Engineer: The surface this antibody Fv covers is a helix and its neighboring loops, rich in arginine, on a glutaredoxin from Thermodesulfobacteriota.

The target: MSKMIIYGKPTCPHTRRALEAYPDAEFVDVLMSAEDLNKMLELSGGKRRIPVIVEDGNVTIGYNRGS

The starting Fv: VH: QVQLQESGAEVMKPGASVKISCKATGYTNDKNPMEWVKQRPGHGLEWIGEIFPGSGKTYYNEKFKGKATFTADTSSNTAYMQLSSLTSEDSAVYYCAREDEGHEYWGQGTTLTVSS VL: DIELTQSPATLSVTPGDSVSLSCRASQSVDDSLHWYQQKSHESPRLLIKYASTRVSGIPSRFSGSGSGTDFTLSINSVETEDFGMYFCQQDYDGPITFGGGTKLEIK

The predicted pose of the binder on its target:
């Protein structure tokens, strides 16, 4: 079963839009844990732009704004 | 290419309600929201909120809760914004906008004038 | 809510001048700051996304810079079609907010 994880914060409009697009994804709120924030940064190569979306090892940084 | 066509200008009395439409033509992805924005001279642009047409889920700027109500009709690719209990502060141009596949589209704007 | 403050309110220039428009955020928005142009009687148009990335089709005389709280839109050699309003917009956190705008007008 393909597993998608969305790192972000609930008050971010782009995180909200990603969660609406992928309602079955696991959500990780990076404001609740320094460990989870560091894990996100490790995945994004140090980029702090959210959401960071991971699916089957593929990492996408950001949602809805042009890529 | 997506085009957003809004309904025509409205002149309304205080206390009334109005419903502004925004029809999308061309292919659209119902996982992306329709955004609504208010523009008044001297107050700039204000984000009112958004609706996800596929699910019908809505998110409002707290400033507009109770004022604006969003609906959508997916069979006609049309989103609606109803503004209730109109006052002169509601006189503005109202835009719909959405992002689709990396492009951002805006309606032409709907001018609302509320006068006694 | 994140407040965006633009300055100056009005910028009067002659075609060919180079200009810079400022946008300051009340708290960090990282690079989630975008620039719009709005000409008279038109809808807003996205120029720059994520502080510095020009949208496809936008002339290279437009550029953006900054991160965190201080952002700049630069127009190198203003052309007559550039006159109008410029807004910054953040979508980092909370409700989406816009700056009050800078009017670019002919001197």
């Amino acid at each position: 079963m393909s597993k998608m994880i969305i790192y972000g914060k609930p008050t971010c409009p782009h995180t909200r839009r990603a969660l609406e697009a992928y309602p079955d994804a696991e959500f990780v709120d990076v404001l609740m844990s320094a460990e989870d924030l560091n894990k996100m940064l490790e995945l994004s190569g140090g980029k702090r732009r959210i959401p960071v979306i991971v699916e089957d090892g593929n990492v996408t940084i950001g949602y809805n704004r042009g890529s | 290419q997506v085009q957003l066509q809004e309904s025509g200008a409205e002149v309304m009395k205080p206390g009334a309600s109005v419903k502004i439409s925004c029809k999308a033509t061309g292919y659209t992805n119902d996982k992306n929201p329709m955004e609504w924005v208010k523009q008044r001279p001297g107050h700039g642009l204000e984000w009112i909120g958004e609706i996800f047409p596929g699910s019908g889920k809505t998110y409002y700027n707290e400033k507009f809760k109770g004022k604006a109500t969003f609906t959508a009709d997916t069979s006609s690719n049309t989103a609606y914004m109803q503004l209730s209990s109109l006052t002169s502060e509601d006189s503005a141009v109202y835009y719909c906008a959405r992002e689709d596949e990396g492009h951002e589209y805006w309606g032409q704007g709907t001018t609302l004038t509320v006068s006694s | 809510d994140i407040e965006l403050t633009q300055s100056p309110a009005t910028l009067s220039v002659t075609p060919g001048d180079s200009v810079s428009l400022s946008c300051r955020a009340s708290q960090s928005v990282d690079d989630s700051l975008h620039w719009y142009q709005q000409k008279s009687h038109e809808s807003p148009r996205l120029l720059i996304k994520y502080a510095s990335t020009r949208v496809s089709g936008i002339p290279s005389r437009f550029s953006g810079s900054g991160s965190g709280t201080d952002f700049t839109l630069s127009i190198n050699s203003v052309e007559t079609e550039d006159f109008g309003m410029y807004f910054c917009q953040q979508d980092y956190d909370g409700p989406i907010t816009f700056g009050g705008g800078t009017k670019l007008e002919i001197k």

Analyst: Numbering is sequential along each chain. Binder residues carry HC or LC, for heavy or light chain, and bare ones are the target's. All structures and binding effects here are computed, and none is experimentally tested. Each design is made from the parent sequence, meaning the best so far, and compared with it.

Engineer: HC N32 grazes Y63, HC G102 grazes G66, and LC H34 rests against R65. Does HC N32I + HC G102S + LC H34E weaken or strengthen the association?

Analyst: Neither, by prediction, so the parent sequence stays. LC E34 and HC E99 form salt bridges with R65, but LC Y36 and LC Q89 lose their hydrogen bonds to it, perhaps an even trade.

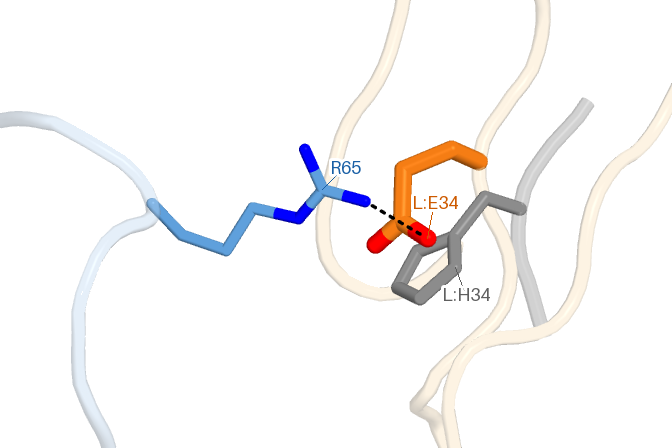
LC H34E beside R65, with the old side chain gray, the new one orange and the target blue. In every panel, a dashed line is a polar contact in that particular model; the text follows the consensus of the predictions, so the two can differ.

Engineer: LC Y50 lies against R49, LC D93 touches K9 and hydrogen-bonds to T11, and LC I96 meets P13. Is LC Y50I + LC D93F + LC I96L better, worse or the same?

Analyst: About the same in modeled binding. Their R49 and K9 contacts go, while LC F93 leans on T11 and LC L96 keeps P13. R17 swaps its bridge from HC E50 to LC D91, which may cushion the losses.

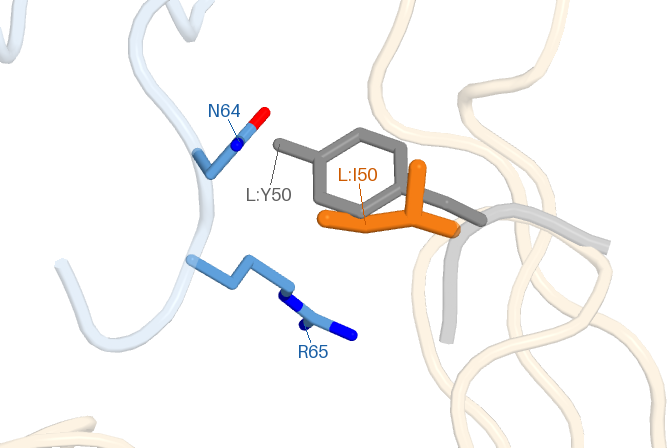
LC Y50I near N64 and R65, with the old binder laid onto the new pose.

Engineer: HC Y59 touches R16 and hydrogen-bonds to E20, LC K49 bonds to the R65 and G66 backbone, and LC I96 meets P13. Does HC Y59R + LC K49R + LC I96V reduce affinity?

Analyst: Yes, predicted affinity falls, and no reliable pose emerges. An arginine near R16 could be repelled, but no single replacement can be blamed.

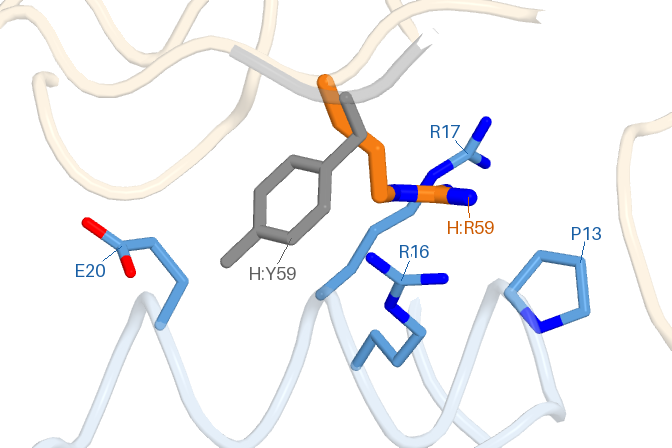
HC Y59R with P13, R16, R17 and E20.

Engineer: HC E50, in CDR-H2, forms salt bridges with R16 and R17. Can HC E50L out-bind the parent sequence?

Analyst: No, it is predicted to fall far short, with its placement uncertain. Leucine presumably leaves two arginines without their shared countercharge.

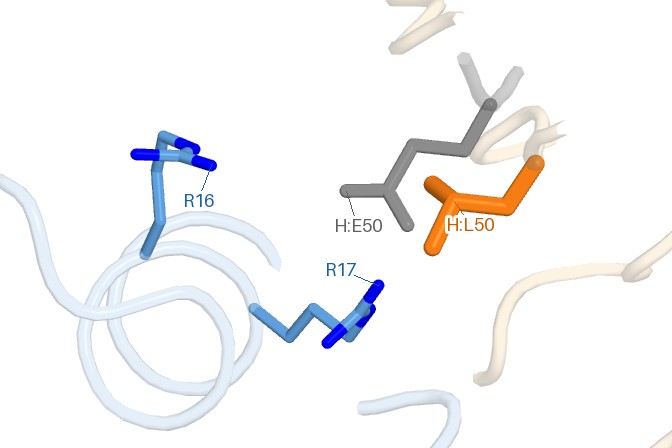
HC E50L beside R16 and R17.

Engineer: LC D93, in CDR-L3, contacts K9 and T11. Does LC D93S weaken or strengthen binding?

Analyst: Neither, as modeled. Serine loses K9 but keeps the T11 hydrogen bond, so a small polar group seems sufficient.

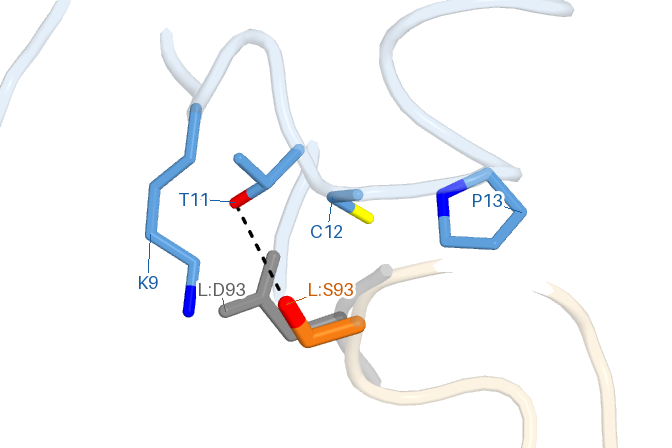
LC D93S with K9, T11, C12 and P13.

Engineer: Framework residue LC K49 holds the backbone of R65 and G66. Is LC K49S better, worse or the same?

Analyst: The same, by prediction. Serine makes no lasting contact, suggesting that those bonds contribute little.

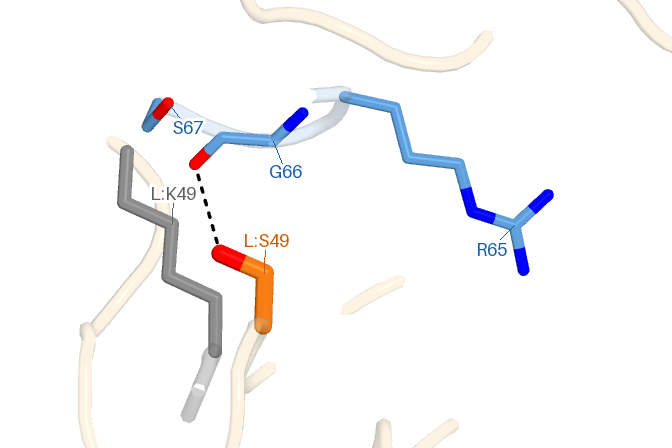
LC K49S near R65, G66 and S67.

Engineer: LC D30, in CDR-L1, only brushes R48. Does LC D30Y reduce affinity?

Analyst: No, computed affinity rises, and this becomes the parent sequence. Tyrosine lies against R48, plausibly because an aromatic ring suits arginine's flat, charged group. Elsewhere, HC N32 gains a hydrogen bond to N64, HC E35 packs against R17, and LC Y92 reaches I50.

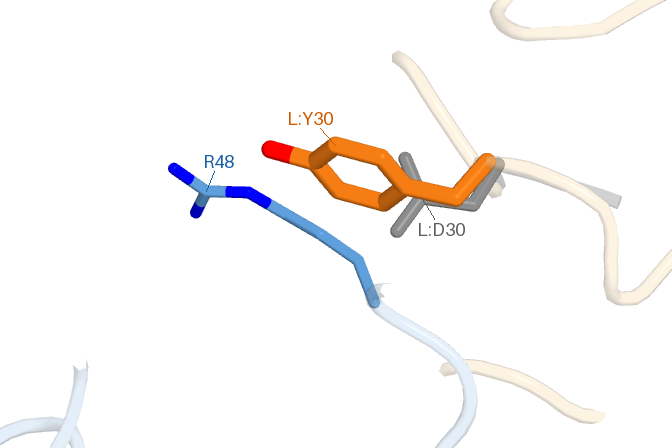
LC D30Y beside R48.

Engineer: HC K31, in CDR-H1, touches A21 and hydrogen-bonds to its backbone. Can HC K31P out-bind the new parent sequence?

Analyst: No, it falls short in the prediction. Proline still touches A21 but cannot donate a hydrogen bond, and it may also constrain the loop.

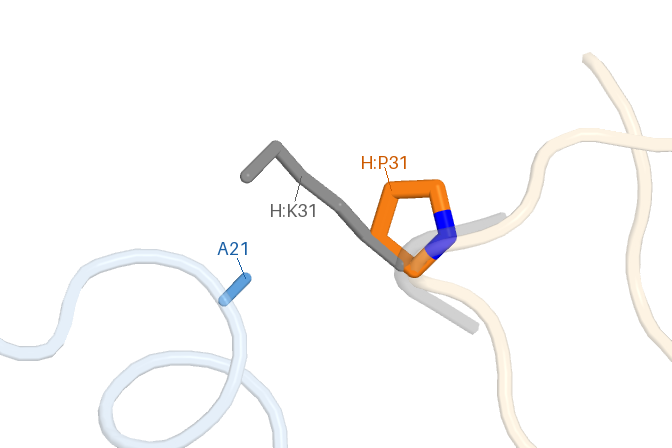
HC K31P beside A21.

Engineer: Its neighbor HC N32 has that bond to N64. Does HC N32I alone weaken or strengthen the association?

Analyst: Neither is expected. Isoleucine merely skims Y63 and N64, but HC E99 and HC E101 gain backbone hydrogen bonds with N64, possibly compensating.

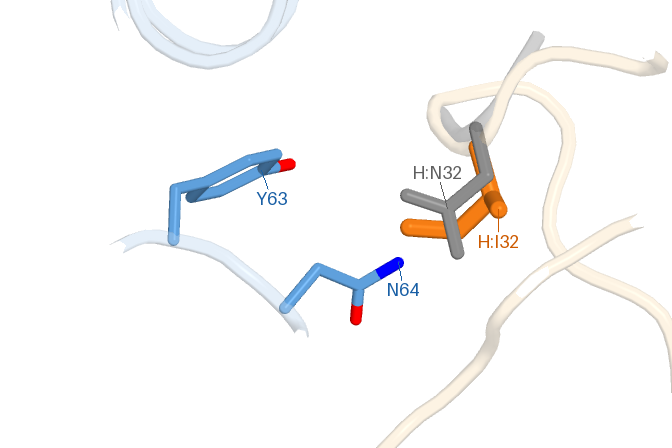
HC N32I near Y63 and N64.

Engineer: HC E50 pairs with R16 and R17, LC Y50 covers R49, R65 and G66, and LC G94 bonds to T11, backbone to backbone. Is HC E50G + LC Y50F + LC G94A better, worse or the same?

Analyst: Far worse in predicted binding, with no dependable pose. Losing the glutamate is a likely cause, given HC E50L, though the other replacements may contribute.

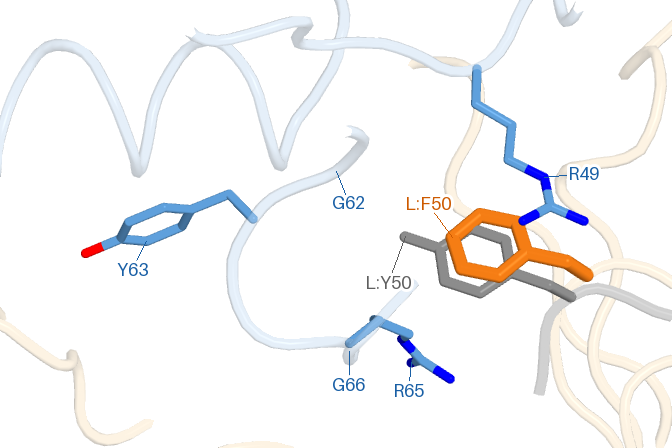
LC Y50F with R49, G62, Y63, R65 and G66.

Engineer: LC G94, in CDR-L3, makes only that backbone bond. Does LC G94T reduce affinity?

Analyst: Yes, modeled affinity decreases. Threonine keeps the bond and presses against T11 and R16, but HC E50 loses its bridge to R16. Neutral packing seems a poor exchange for a charge pair.

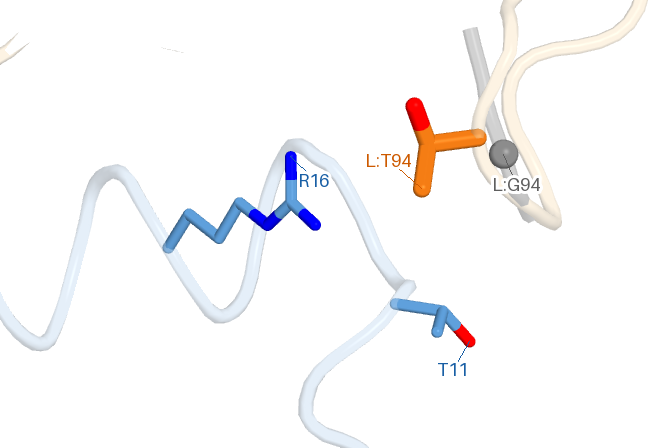
LC G94T beside T11 and R16.

Engineer: LC D93 now has a salt bridge to K9 as well as its T11 bond. Can LC D93F out-bind the parent sequence?

Analyst: No, it is computed to fall far short and cannot be placed reliably. Phenylalanine can make neither polar contact. Yet it is tolerated in the earlier triple replacement, so its cost apparently depends on the surrounding sequence.

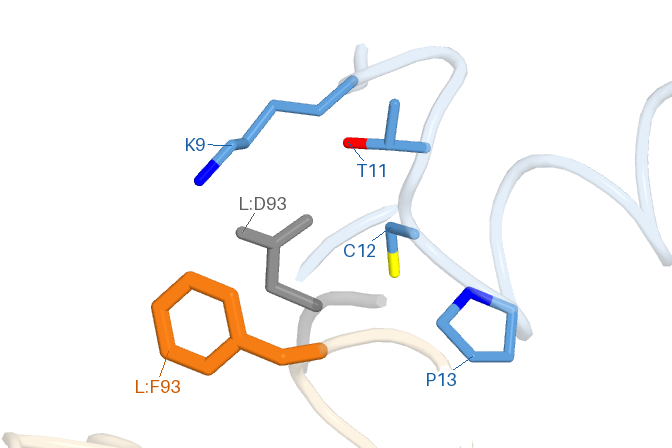
LC D93F with K9, T11, C12 and P13.

Engineer: HC F52 rests on R17 and E20, while LC K49 and LC G94 bond to the backbones of R65 and T11, respectively. Does HC F52Y + LC K49N + LC G94D weaken or strengthen binding?

Analyst: It strengthens predicted binding, and all three enter the parent sequence. HC Y52 keeps the ring's contacts, and LC N49 hydrogen-bonds to R65 and lies against it. LC D94 retains the backbone bond, touches T11 and P13, and forms a salt bridge with R16. That charge may be what threonine lacks, though this design cannot apportion credit.

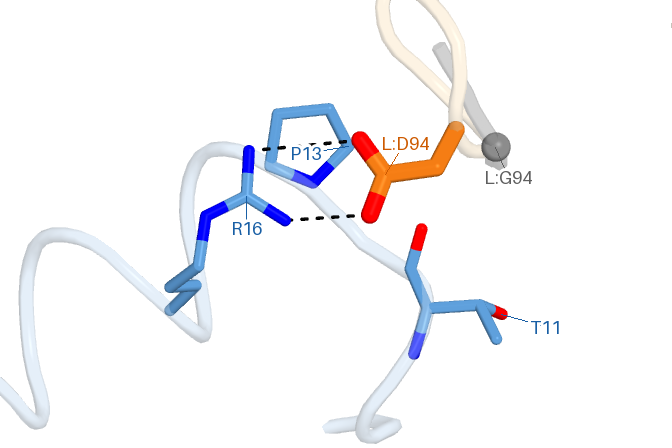
LC G94D with T11, P13 and R16.

Engineer: HC G102, in CDR-H3, hardly reaches G66. Is HC G102K better, worse or the same?

Analyst: Better, as modeled, so it joins the parent sequence. HC E99 gains a hydrogen bond to H14, but the lysine has no stable target contact, so the contacts leave the gain largely unexplained.

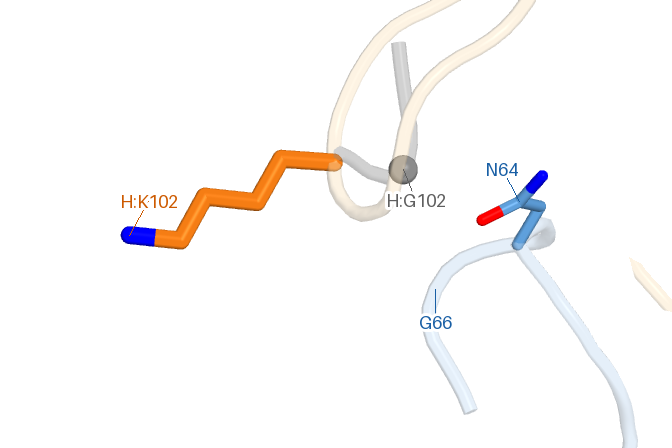
HC G102K near N64 and G66.

Engineer: HC Y52, in CDR-H2, lies across R17 and E20. Does HC Y52N reduce affinity?

Analyst: Yes, predicted affinity drops. Asparagine scarcely reaches E20, which loses its bonds to HC K57 and HC Y59 and sits near the like charge of HC E50. The ring probably organizes this patch.

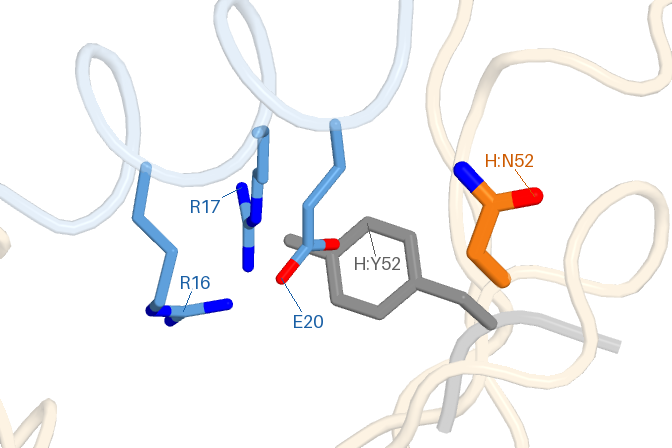
HC Y52N with R16, R17 and E20.

Engineer: LC N49 hydrogen-bonds to both the backbone and side chain of R65. Can the reversion LC N49K out-bind the parent sequence?

Analyst: No, the prediction is a tie, so asparagine stays. Lysine keeps the backbone bond and packing, which suggests that the earlier gain owes little to this position.

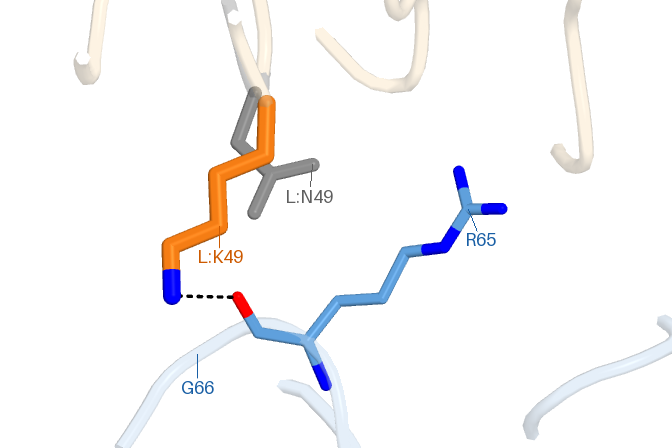
LC N49K beside R65 and G66.

Engineer: HC K57, in CDR-H2, touches E20 and forms a salt bridge with it. Does HC K57R weaken or strengthen the association?

Analyst: Neither, as computed, and lysine stays. Arginine makes the same contacts, so either positive side chain seems to serve.

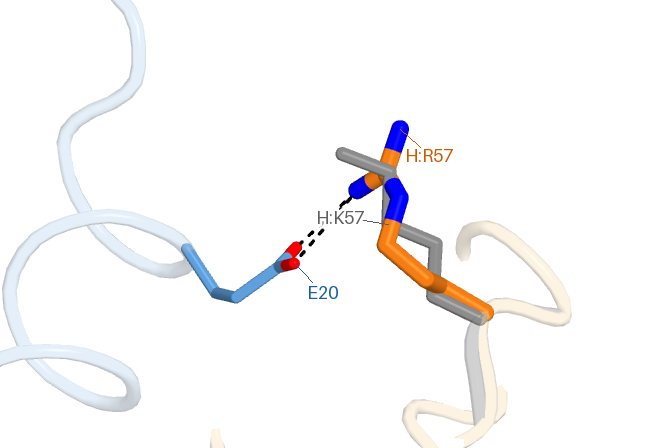
HC K57R beside E20.

Engineer: Which design is best overall?

Analyst: HC F52Y + HC G102K + LC D30Y + LC K49N + LC G94D, which has a confidently modeled interface and is predicted to bind far better than the start.

Its sequence: VH: QVQLQESGAEVMKPGASVKISCKATGYTNDKNPMEWVKQRPGHGLEWIGEIYPGSGKTYYNEKFKGKATFTADTSSNTAYMQLSSLTSEDSAVYYCAREDEKHEYWGQGTTLTVSS VL: DIELTQSPATLSVTPGDSVSLSCRASQSVYDSLHWYQQKSHESPRLLINYASTRVSGIPSRFSGSGSGTDFTLSINSVETEDFGMYFCQQDYDDPITFGGGTKLEIK

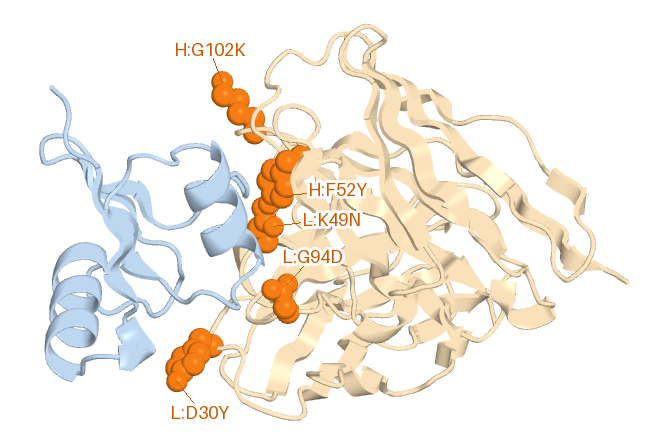
The whole final complex, with the target pale blue, the binder pale orange and side chains that differ from the start as orange spheres.

Engineer: What does this target want from a binder?

Analyst: The predictions favor acids facing its positive residues: HC E50 at R16 and R17 above all, supported by HC E35, HC E99 and LC D94. HC E104 and LC D91 pair with R65, and LC D31 with R49, though no replacement probes those three. They also favor aromatic rings at LC 30 against R48 and at HC 52 across R17 and E20, a positive residue at HC 57 for E20, and a small polar one at LC 93 for T11. Lysine is preferred to glycine at HC 102 for unclear reasons, while LC 49 is forgiving.

They disfavor removing the HC 50 charge or the HC 52 ring, proline at HC 31, threonine at LC 94, and phenylalanine as a lone replacement at LC 93.